# Substitutions in a nanobody against an abasic site processing protein

Target, the abasic site processing protein from Synechococcales: MCGRYALATPLSQLPATLLESMDQEHRNRYAPRDLILPGEPLLVYRSDQSDPEASLMLWGLIPVWQKDPSQGPRPFNARSETVADKPSFRSSWRHRRCLIPASCFFEKGRAIRRIDRQPFWLAGLWERWLGSDGSEVDSCTVLTTSPNQLVKPLHHRMPVLIPQGLEEAWMSALDGQQLRALEPLLSPWDPSGWEVVSSKDDGQLSLLSALQS

Starting nanobody, numbered sequentially along the chain: EVQLVESGGGVVQPGRSLRLSCAASGFTFKEYSMHWVRQAPGKGLEWIGNIRVKGTTAYNPSLKSLVTISRDDSTNTLYLQMNSLRAEDTAIYYCARLDFYEGKDDDGYFTFSWGKGTLVTVSS

Folding the sequences together gives this model.
Amino acid sequence: MCGRYALATPLSQLPATLLESMDQEHRNRYAPRDLILPGEPLLVYRSDQSDPEASLMLWGLIPVWQKDPSQGPRPFNARSETVADKPSFRSSWRHRRCLIPASCFFEKGRAIRRIDRQPFWLAGLWERWLGSDGSEVDSCTVLTTSPNQLVKPLHHRMPVLIPQGLEEAWMSALDGQQLRALEPLLSPWDPSGWEVVSSKDDGQLSLLSALQS
Amino acid sequence: EVQLVESGGGVVQPGRSLRLSCAASGFTFKEYSMHWVRQAPGKGLEWIGNIRVKGTTAYNPSLKSLVTISRDDSTNTLYLQMNSLRAEDTAIYYCARLDFYEGKDDDGYFTFSWGKGTLVTVSS
Repeated sequence: MCGRYALATPLSQLPATLLESMDQEHRNRYAPRDLILPGEPLLVYRSDQSDPEASLMLWGLIPVWQKDPSQGPRPFNARSETVADKPSFRSSWRHRRCLIPASCFFEKGRAIRRIDRQPFWLAGLWERWLGSDGSEVDSCTVLTTSPNQLVKPLHHRMPVLIPQGLEEAWMSALDGQQLRALEPLLSPWDPSGWEVVSSKDDGQLSLLSALQS
Repeated sequence: EVQLVESGGGVVQPGRSLRLSCAASGFTFKEYSMHWVRQAPGKGLEWIGNIRVKGTTAYNPSLKSLVTISRDDSTNTLYLQMNSLRAEDTAIYYCARLDFYEGKDDDGYFTFSWGKGTLVTVSS
């Protein structure tokens, strides 16, 4: 499972489209984060029937049918190979794709990042859960794919990445032909220009693995 | 069985500080990251922050300067220090342990293990 990443990027170095979409409140609250885990809020770039904008969402998607989200399972990964067909994900695949900025992700105590240290986009799906009391909770999950040659020694899955320049195509696809055109983006990405380095938080990875029941 | 018992809630005046405790039993406390979550009247759950096994913390950005999370592994106790309390901090406060799973059809999901909560009321 892909459950650890960082957004250690200073505000001024975030992707320009994301930075320009942030209002003053988002900019004032932004701080780099060395480690982001499932259940935490994360910064998301997404469209909600308008131009794409920054939003904070909980990592761990809440299905729309959930009566009490504190009691049910919350997926923080979705397999790209089956996402279009699974009840928890298929509506979000068709209508609510998003982009999650990251500076690296972690597997087995290693950080995986671009050699040029630029941020990149994790591919996500999001959902708005509406409670019977009128409450709203926005939540998301990270798409995963088979590992490339760089990640394979560390884990049997890796996050799906969306290349810079493809943000609009990723978020705006609506009909069947447009969605099929996204499918090559779900394949394992080319690791040229990427590196694996040691991470200070490698003990956290071991603990998460040990805590699986 | 996992047991999490929150305490330290009550009525406090705005601007004051309050320290909440969570007594943990039924698992090896020092091996888990622990979380604080709250629910204000008529609102959804709001994540406050966590403390990880190695002692690092993360906080909700809107609360970062107002809260501190600590743990004492020798007494199996999680703490939440809240400062400069405001009326909007009125909520039930829960400590939680996230349990992680991997299913055949899912790459990963979590569920909560959490207590019954402790009520904090900030009177105007």

All structures and binding outcomes here are computed predictions, not measurements.

## Threonine 28 to serine, glutamate 31 to aspartate, valine 53 to proline, phenylalanine 110 to isoleucine

How do these substitutions affect predicted binding? They impair it.

Only binder position 110 has substantial contacts. Isoleucine there keeps the backbone hydrogen bond with target Arg74 but trades Gly39 and Gly60 for Phe76. Binder Glu102 also loses its hydrogen bond to target His156. No single substitution can be blamed, and the start remains the running best.

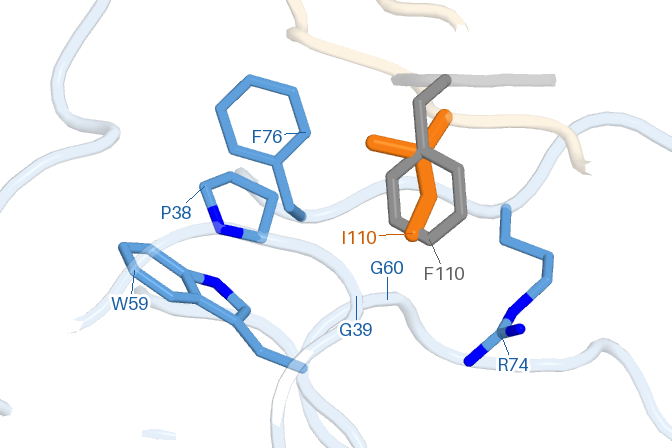
Phenylalanine 110 (gray) to isoleucine (orange), with target Pro38, Arg74 and Phe76 (blue). Here and below, any dashes link polar atoms that lie close in one sampled model; the discussion ignores those that don't recur across predictions.

## Glutamate 31 to tyrosine, glycine 108 to histidine, phenylalanine 110 to glycine

Say we build this candidate: gain, loss or no real change? A large predicted loss, so it is dropped.

No reliable pose emerges. Originally, binder Gly108 and Phe110 bond backbone to backbone with target Phe76, Asn77 and Arg74. Adding bulk at one and stripping the other's side chain may disrupt that pairing.

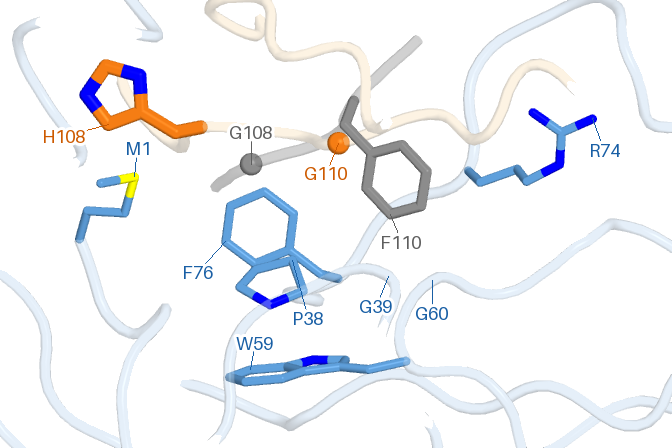
Phenylalanine 110 to glycine and glycine 108 to histidine, with target Arg74 and Phe76.

## Arginine 52 to histidine, tyrosine 101 to tryptophan, phenylalanine 110 to tyrosine

If we make these substitutions, do we lose affinity? Yes, predicted affinity falls sharply, and the start stands.

Binder His52 lacks arginine's salt bridge with target Glu40 and hydrogen bond to the Leu35 backbone. Binder Trp101 gains target Pro73, and binder Tyr110 bonds to target Trp59's backbone, but these additions apparently cannot compensate.

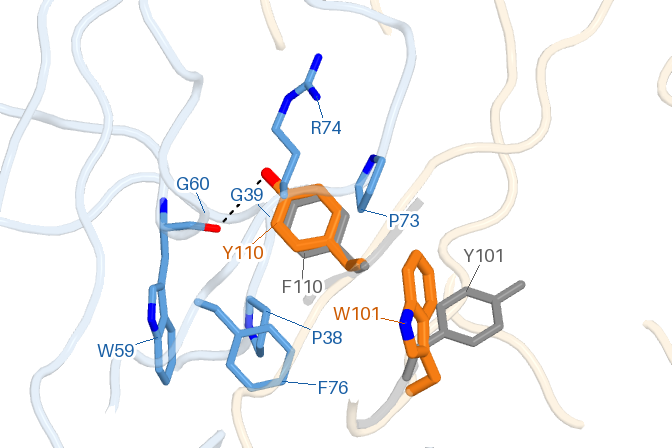
Phenylalanine 110 to tyrosine and tyrosine 101 to tryptophan, with target Trp59 and Pro73.

## Phenylalanine 100 to histidine, tyrosine 101 to glutamine, glycine 108 to tyrosine, phenylalanine 110 to aspartate

Would this candidate bind worse or better? Far worse, by prediction, so it is discarded.

The binder cannot be placed with confidence. Both replaced phenylalanines rest against target Pro38 in the running best, and polar replacements plausibly suit that nonpolar ring poorly.

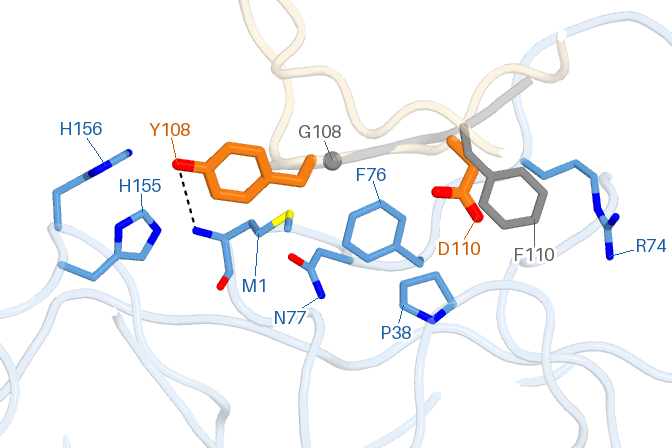
Phenylalanine 110 to aspartate and glycine 108 to tyrosine, with target Pro38 and Phe76.

## Arginine 52 to tyrosine, leucine 98 to methionine, phenylalanine 110 to histidine, threonine 111 to tyrosine

Does this set improve binding, or is it a liability? It is a severe predicted liability and is left behind.

Without a trustworthy pose, the cause is uncertain. The binder gives up both its charged partner for target Glu40 and a hydrophobic ring against target Pro38.

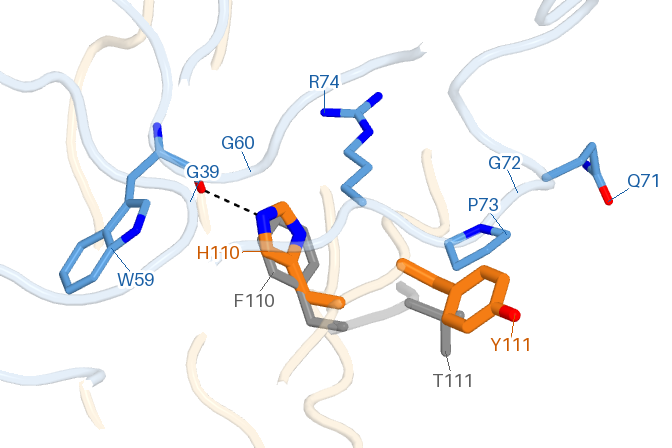
Phenylalanine 110 to histidine and threonine 111 to tyrosine, with target Pro73 and Arg74.

## Aspartate 105 to glycine, aspartate 106 to glutamate, glycine 108 to proline

What happens to predicted binding? It improves, and this candidate becomes the running best.

Binder Pro108 nestles against target Met1, Phe76 and Asn77, keeping the backbone bond with Phe76. Its ring may also stiffen the loop. Binder Gly105 forfeits a salt bridge with target Lys86, while binder Glu106 only grazes target Arg79. The credit belongs to the set.

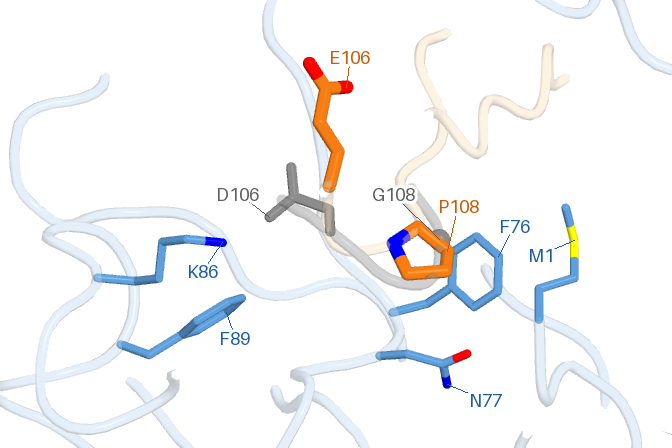
Glycine 108 to proline and aspartate 106 to glutamate, with target Met1, Phe76 and Asn77.

## Alanine 58 to valine

Suppose we introduce this substitution: gain, loss or neither? No real change is predicted, so alanine stays.

Either binder residue merely brushes target Glu40, and valine's extra carbons add only a faint contact with target Arg33.

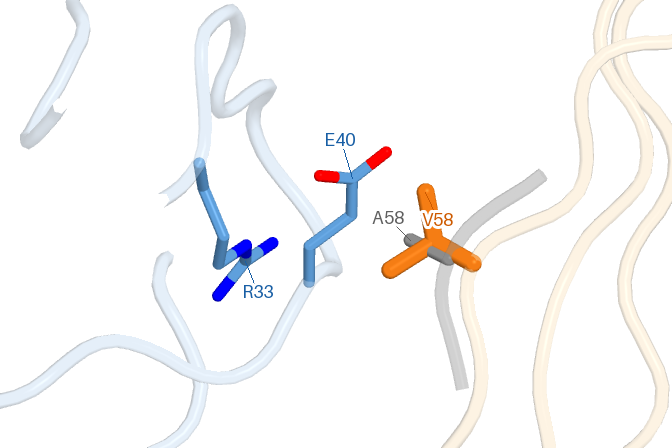
Alanine 58 to valine, with target Arg33 and Glu40.

## Arginine 52 to isoleucine, phenylalanine 100 to valine, tyrosine 109 to lysine

Do these substitutions cost affinity? Yes, modelled affinity drops steeply, and none is kept.

The pose shifts. Binder Ile52 cannot reproduce arginine's polar bonds to target Glu40 and Leu35, a plausible cause. However, binder Val100 and Lys109 also lose target Pro38 and Arg74, respectively.

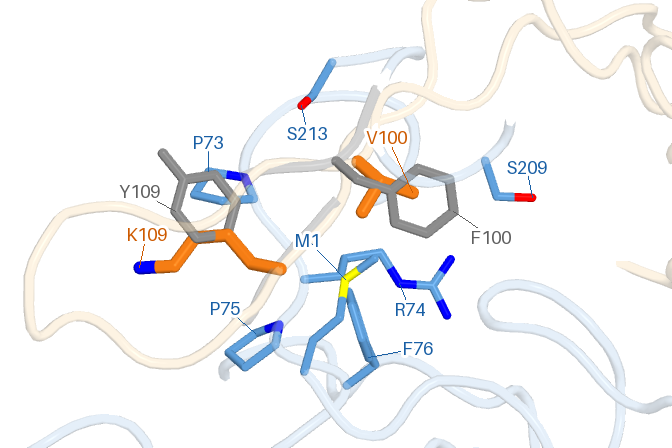
Phenylalanine 100 to valine and tyrosine 109 to lysine, with target Pro73 and Phe76.

## Leucine 98 to glutamine

Would glutamine make binding worse or better? Better, as computed, and it joins the running best.

Binder Leu98 only skims target Pro38 and Gly39, whereas glutamine hydrogen-bonds to the Pro38 backbone. Its amide probably satisfies a polar group that leucine cannot. Binder Ala58 also settles against target Glu40.

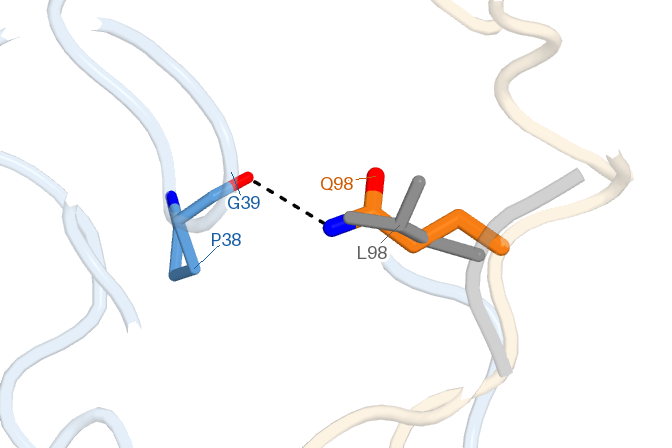
Leucine 98 to glutamine, with target Pro38 and Gly39.

## Glutamate 31 to tyrosine, tyrosine 101 to phenylalanine, phenylalanine 112 to isoleucine

Is this set an improvement or a liability? A predicted liability, so the running best holds.

These binder positions make marginal contacts at most, before and after. Binder Ala58 loses its packing against target Glu40, but the contacts explain little.

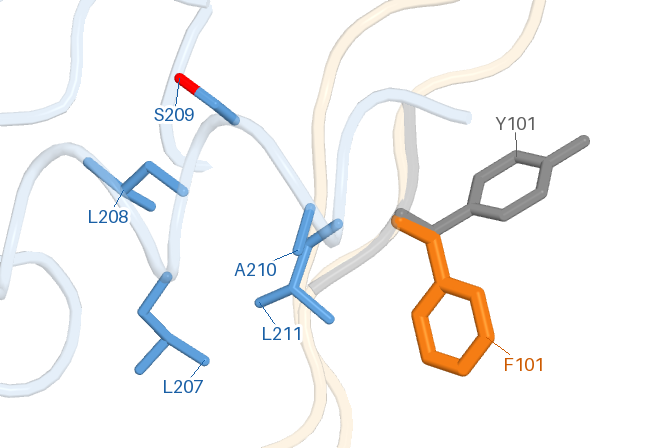
Tyrosine 101 to phenylalanine, with target Leu207 and Leu211.

## Glutamate 31 to aspartate, valine 53 to proline, phenylalanine 100 to isoleucine, tyrosine 101 to histidine

How does predicted binding respond? It is essentially unchanged, and nothing carries forward.

Binder Ile100 keeps target Phe76 and exchanges Pro38 and Leu205 for Met1, perhaps an even hydrophobic trade. The other positions lose only glancing contacts.

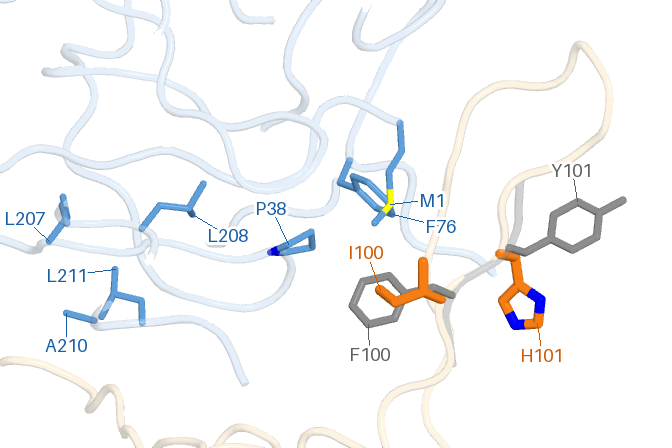
Phenylalanine 100 to isoleucine and tyrosine 101 to histidine, with target Met1 and Phe76.

## Phenylalanine 29 to leucine, alanine 58 to valine, phenylalanine 100 to isoleucine, phenylalanine 110 to isoleucine

Say we combine these: gain, loss or no real change? A predicted gain, giving a new running best.

Both binder isoleucines meet target Phe76, and Ile110 retains the backbone bond with target Arg74. Binder Leu29 and Val58 make little or no contact, while binder His35 and Phe112 gain packing on target Gly39 and Arg74, respectively. Ile110 also appears in an earlier losing candidate, so the accompanying residues seem to matter.

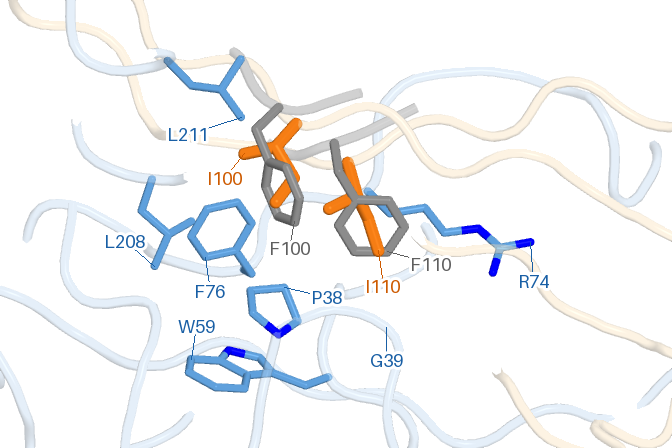
Phenylalanines 110 and 100 to isoleucine, with target Pro38, Arg74 and Phe76.

## Asparagine 50 to tyrosine, glutamate 102 to tyrosine, aspartate 107 to phenylalanine

Do we lose affinity with this candidate? Yes, predicted affinity plunges, so it is set aside.

Binder Tyr50 still hydrogen-bonds to target Glu40. But binder Tyr102 loses the bond to target Met1's backbone, and binder Phe107 loses both a salt bridge with target Lys86 and a bond to Arg79's backbone. Aromatic packing seems a poor replacement.

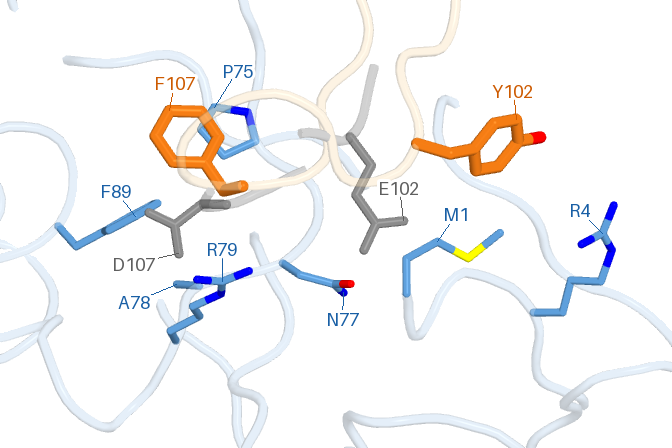
Aspartate 107 to phenylalanine and glutamate 102 to tyrosine, with target Met1, Arg79 and Phe89.

## Phenylalanine 112 to glutamate

Would glutamate make binding worse or better? Neither, by prediction, so phenylalanine stays.

Packing against target Arg74 becomes a salt bridge, and binder Lys54 pairs with target Asp201. The cost of stripping water from these charges may cancel their attraction.

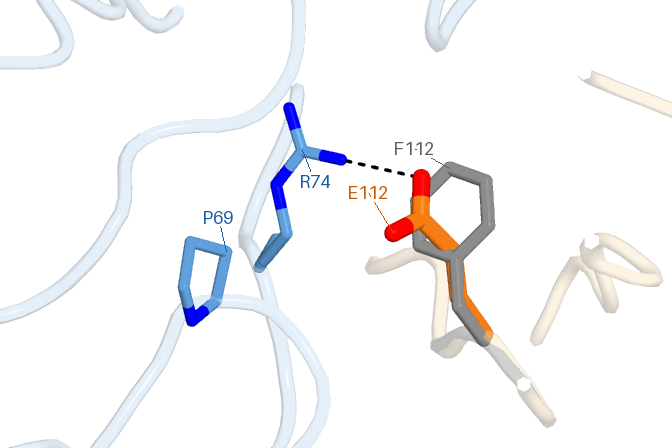
Phenylalanine 112 to glutamate, with target Pro69 and Arg74.

## Isoleucine 100 to methionine

Does methionine help, or is it a liability? It is predicted to be neutral, and isoleucine remains.

Binder Met100 keeps target Met1 and Phe76 and adds Pro38, suggesting that this patch accepts several hydrophobic shapes.

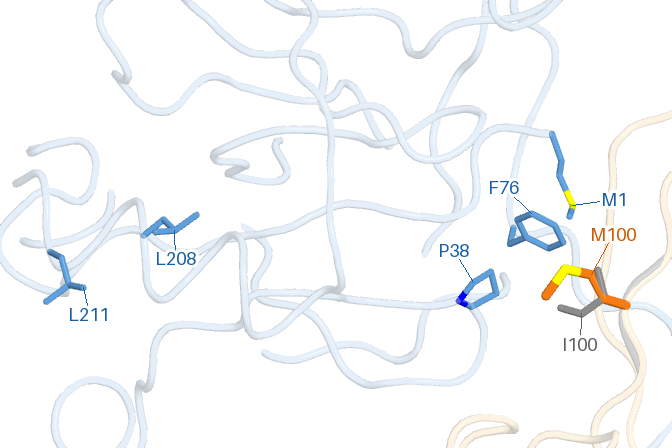
Isoleucine 100 to methionine, with target Met1, Pro38 and Phe76.

## Asparagine 50 to leucine, glutamate 102 to tyrosine, aspartate 107 to isoleucine

What becomes of predicted binding? It is greatly impaired, and the running best stands.

All three binder residues still pack, but their hydrogen bonds to target Glu40, Met1 and Arg79 vanish, along with the Lys86 salt bridge. Together, these sites appear to need polar partners.

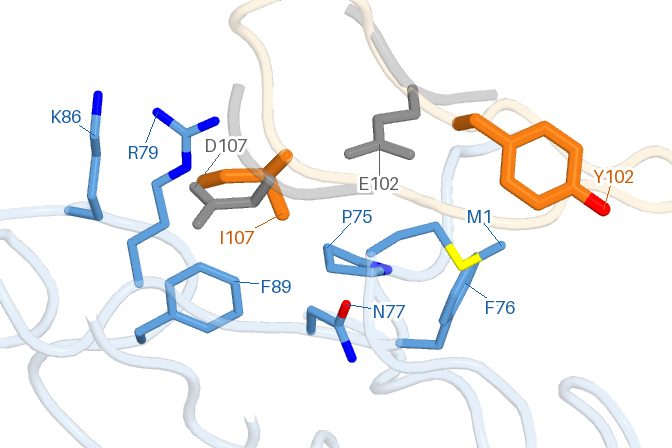
Aspartate 107 to isoleucine and glutamate 102 to tyrosine, with target Met1, Arg79 and Lys86.

## What this target wants from a binder

The overall best carries Leu29, Val58, Gln98, Ile100, Gly105, Glu106, Pro108 and Ile110. It is predicted to bind far better than the start, with a confidently modelled interface.

Its sequence: EVQLVESGGGVVQPGRSLRLSCAASGFTLKEYSMHWVRQAPGKGLEWIGNIRVKGTTVYNPSLKSLVTISRDDSTNTLYLQMNSLRAEDTAIYYCARQDIYEGKGEDPYITFSWGKGTLVTVSS

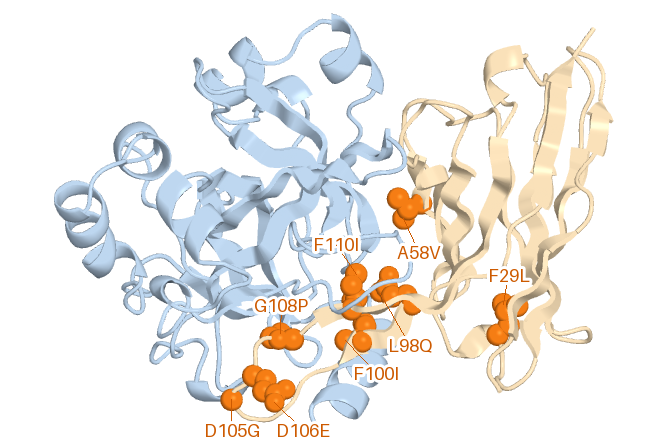
The final complex, target pale blue and binder pale orange, with substituted side chains as orange spheres.

The predictions favor a hydrophobic center around target Phe76: phenylalanine, isoleucine or methionine at binder position 100, proline at 108, and isoleucine or phenylalanine at 110. The last two positions also bond to the target's backbone.

Around that center, they favor specific polar partners: binder Asn50 and Arg52 for target Glu40, binder Gln98 and Glu102 for the backbones of target Pro38 and Met1, and binder Asp107 for target Arg79 and Lys86. Only Gln98 is isolated as a gain.

They disfavor candidates that replace binder Arg52, make Glu102 and Asp107 aromatic or hydrophobic, put a bulky aromatic at 108, or put glycine or a polar residue at 110, although each warning rests on combined substitutions.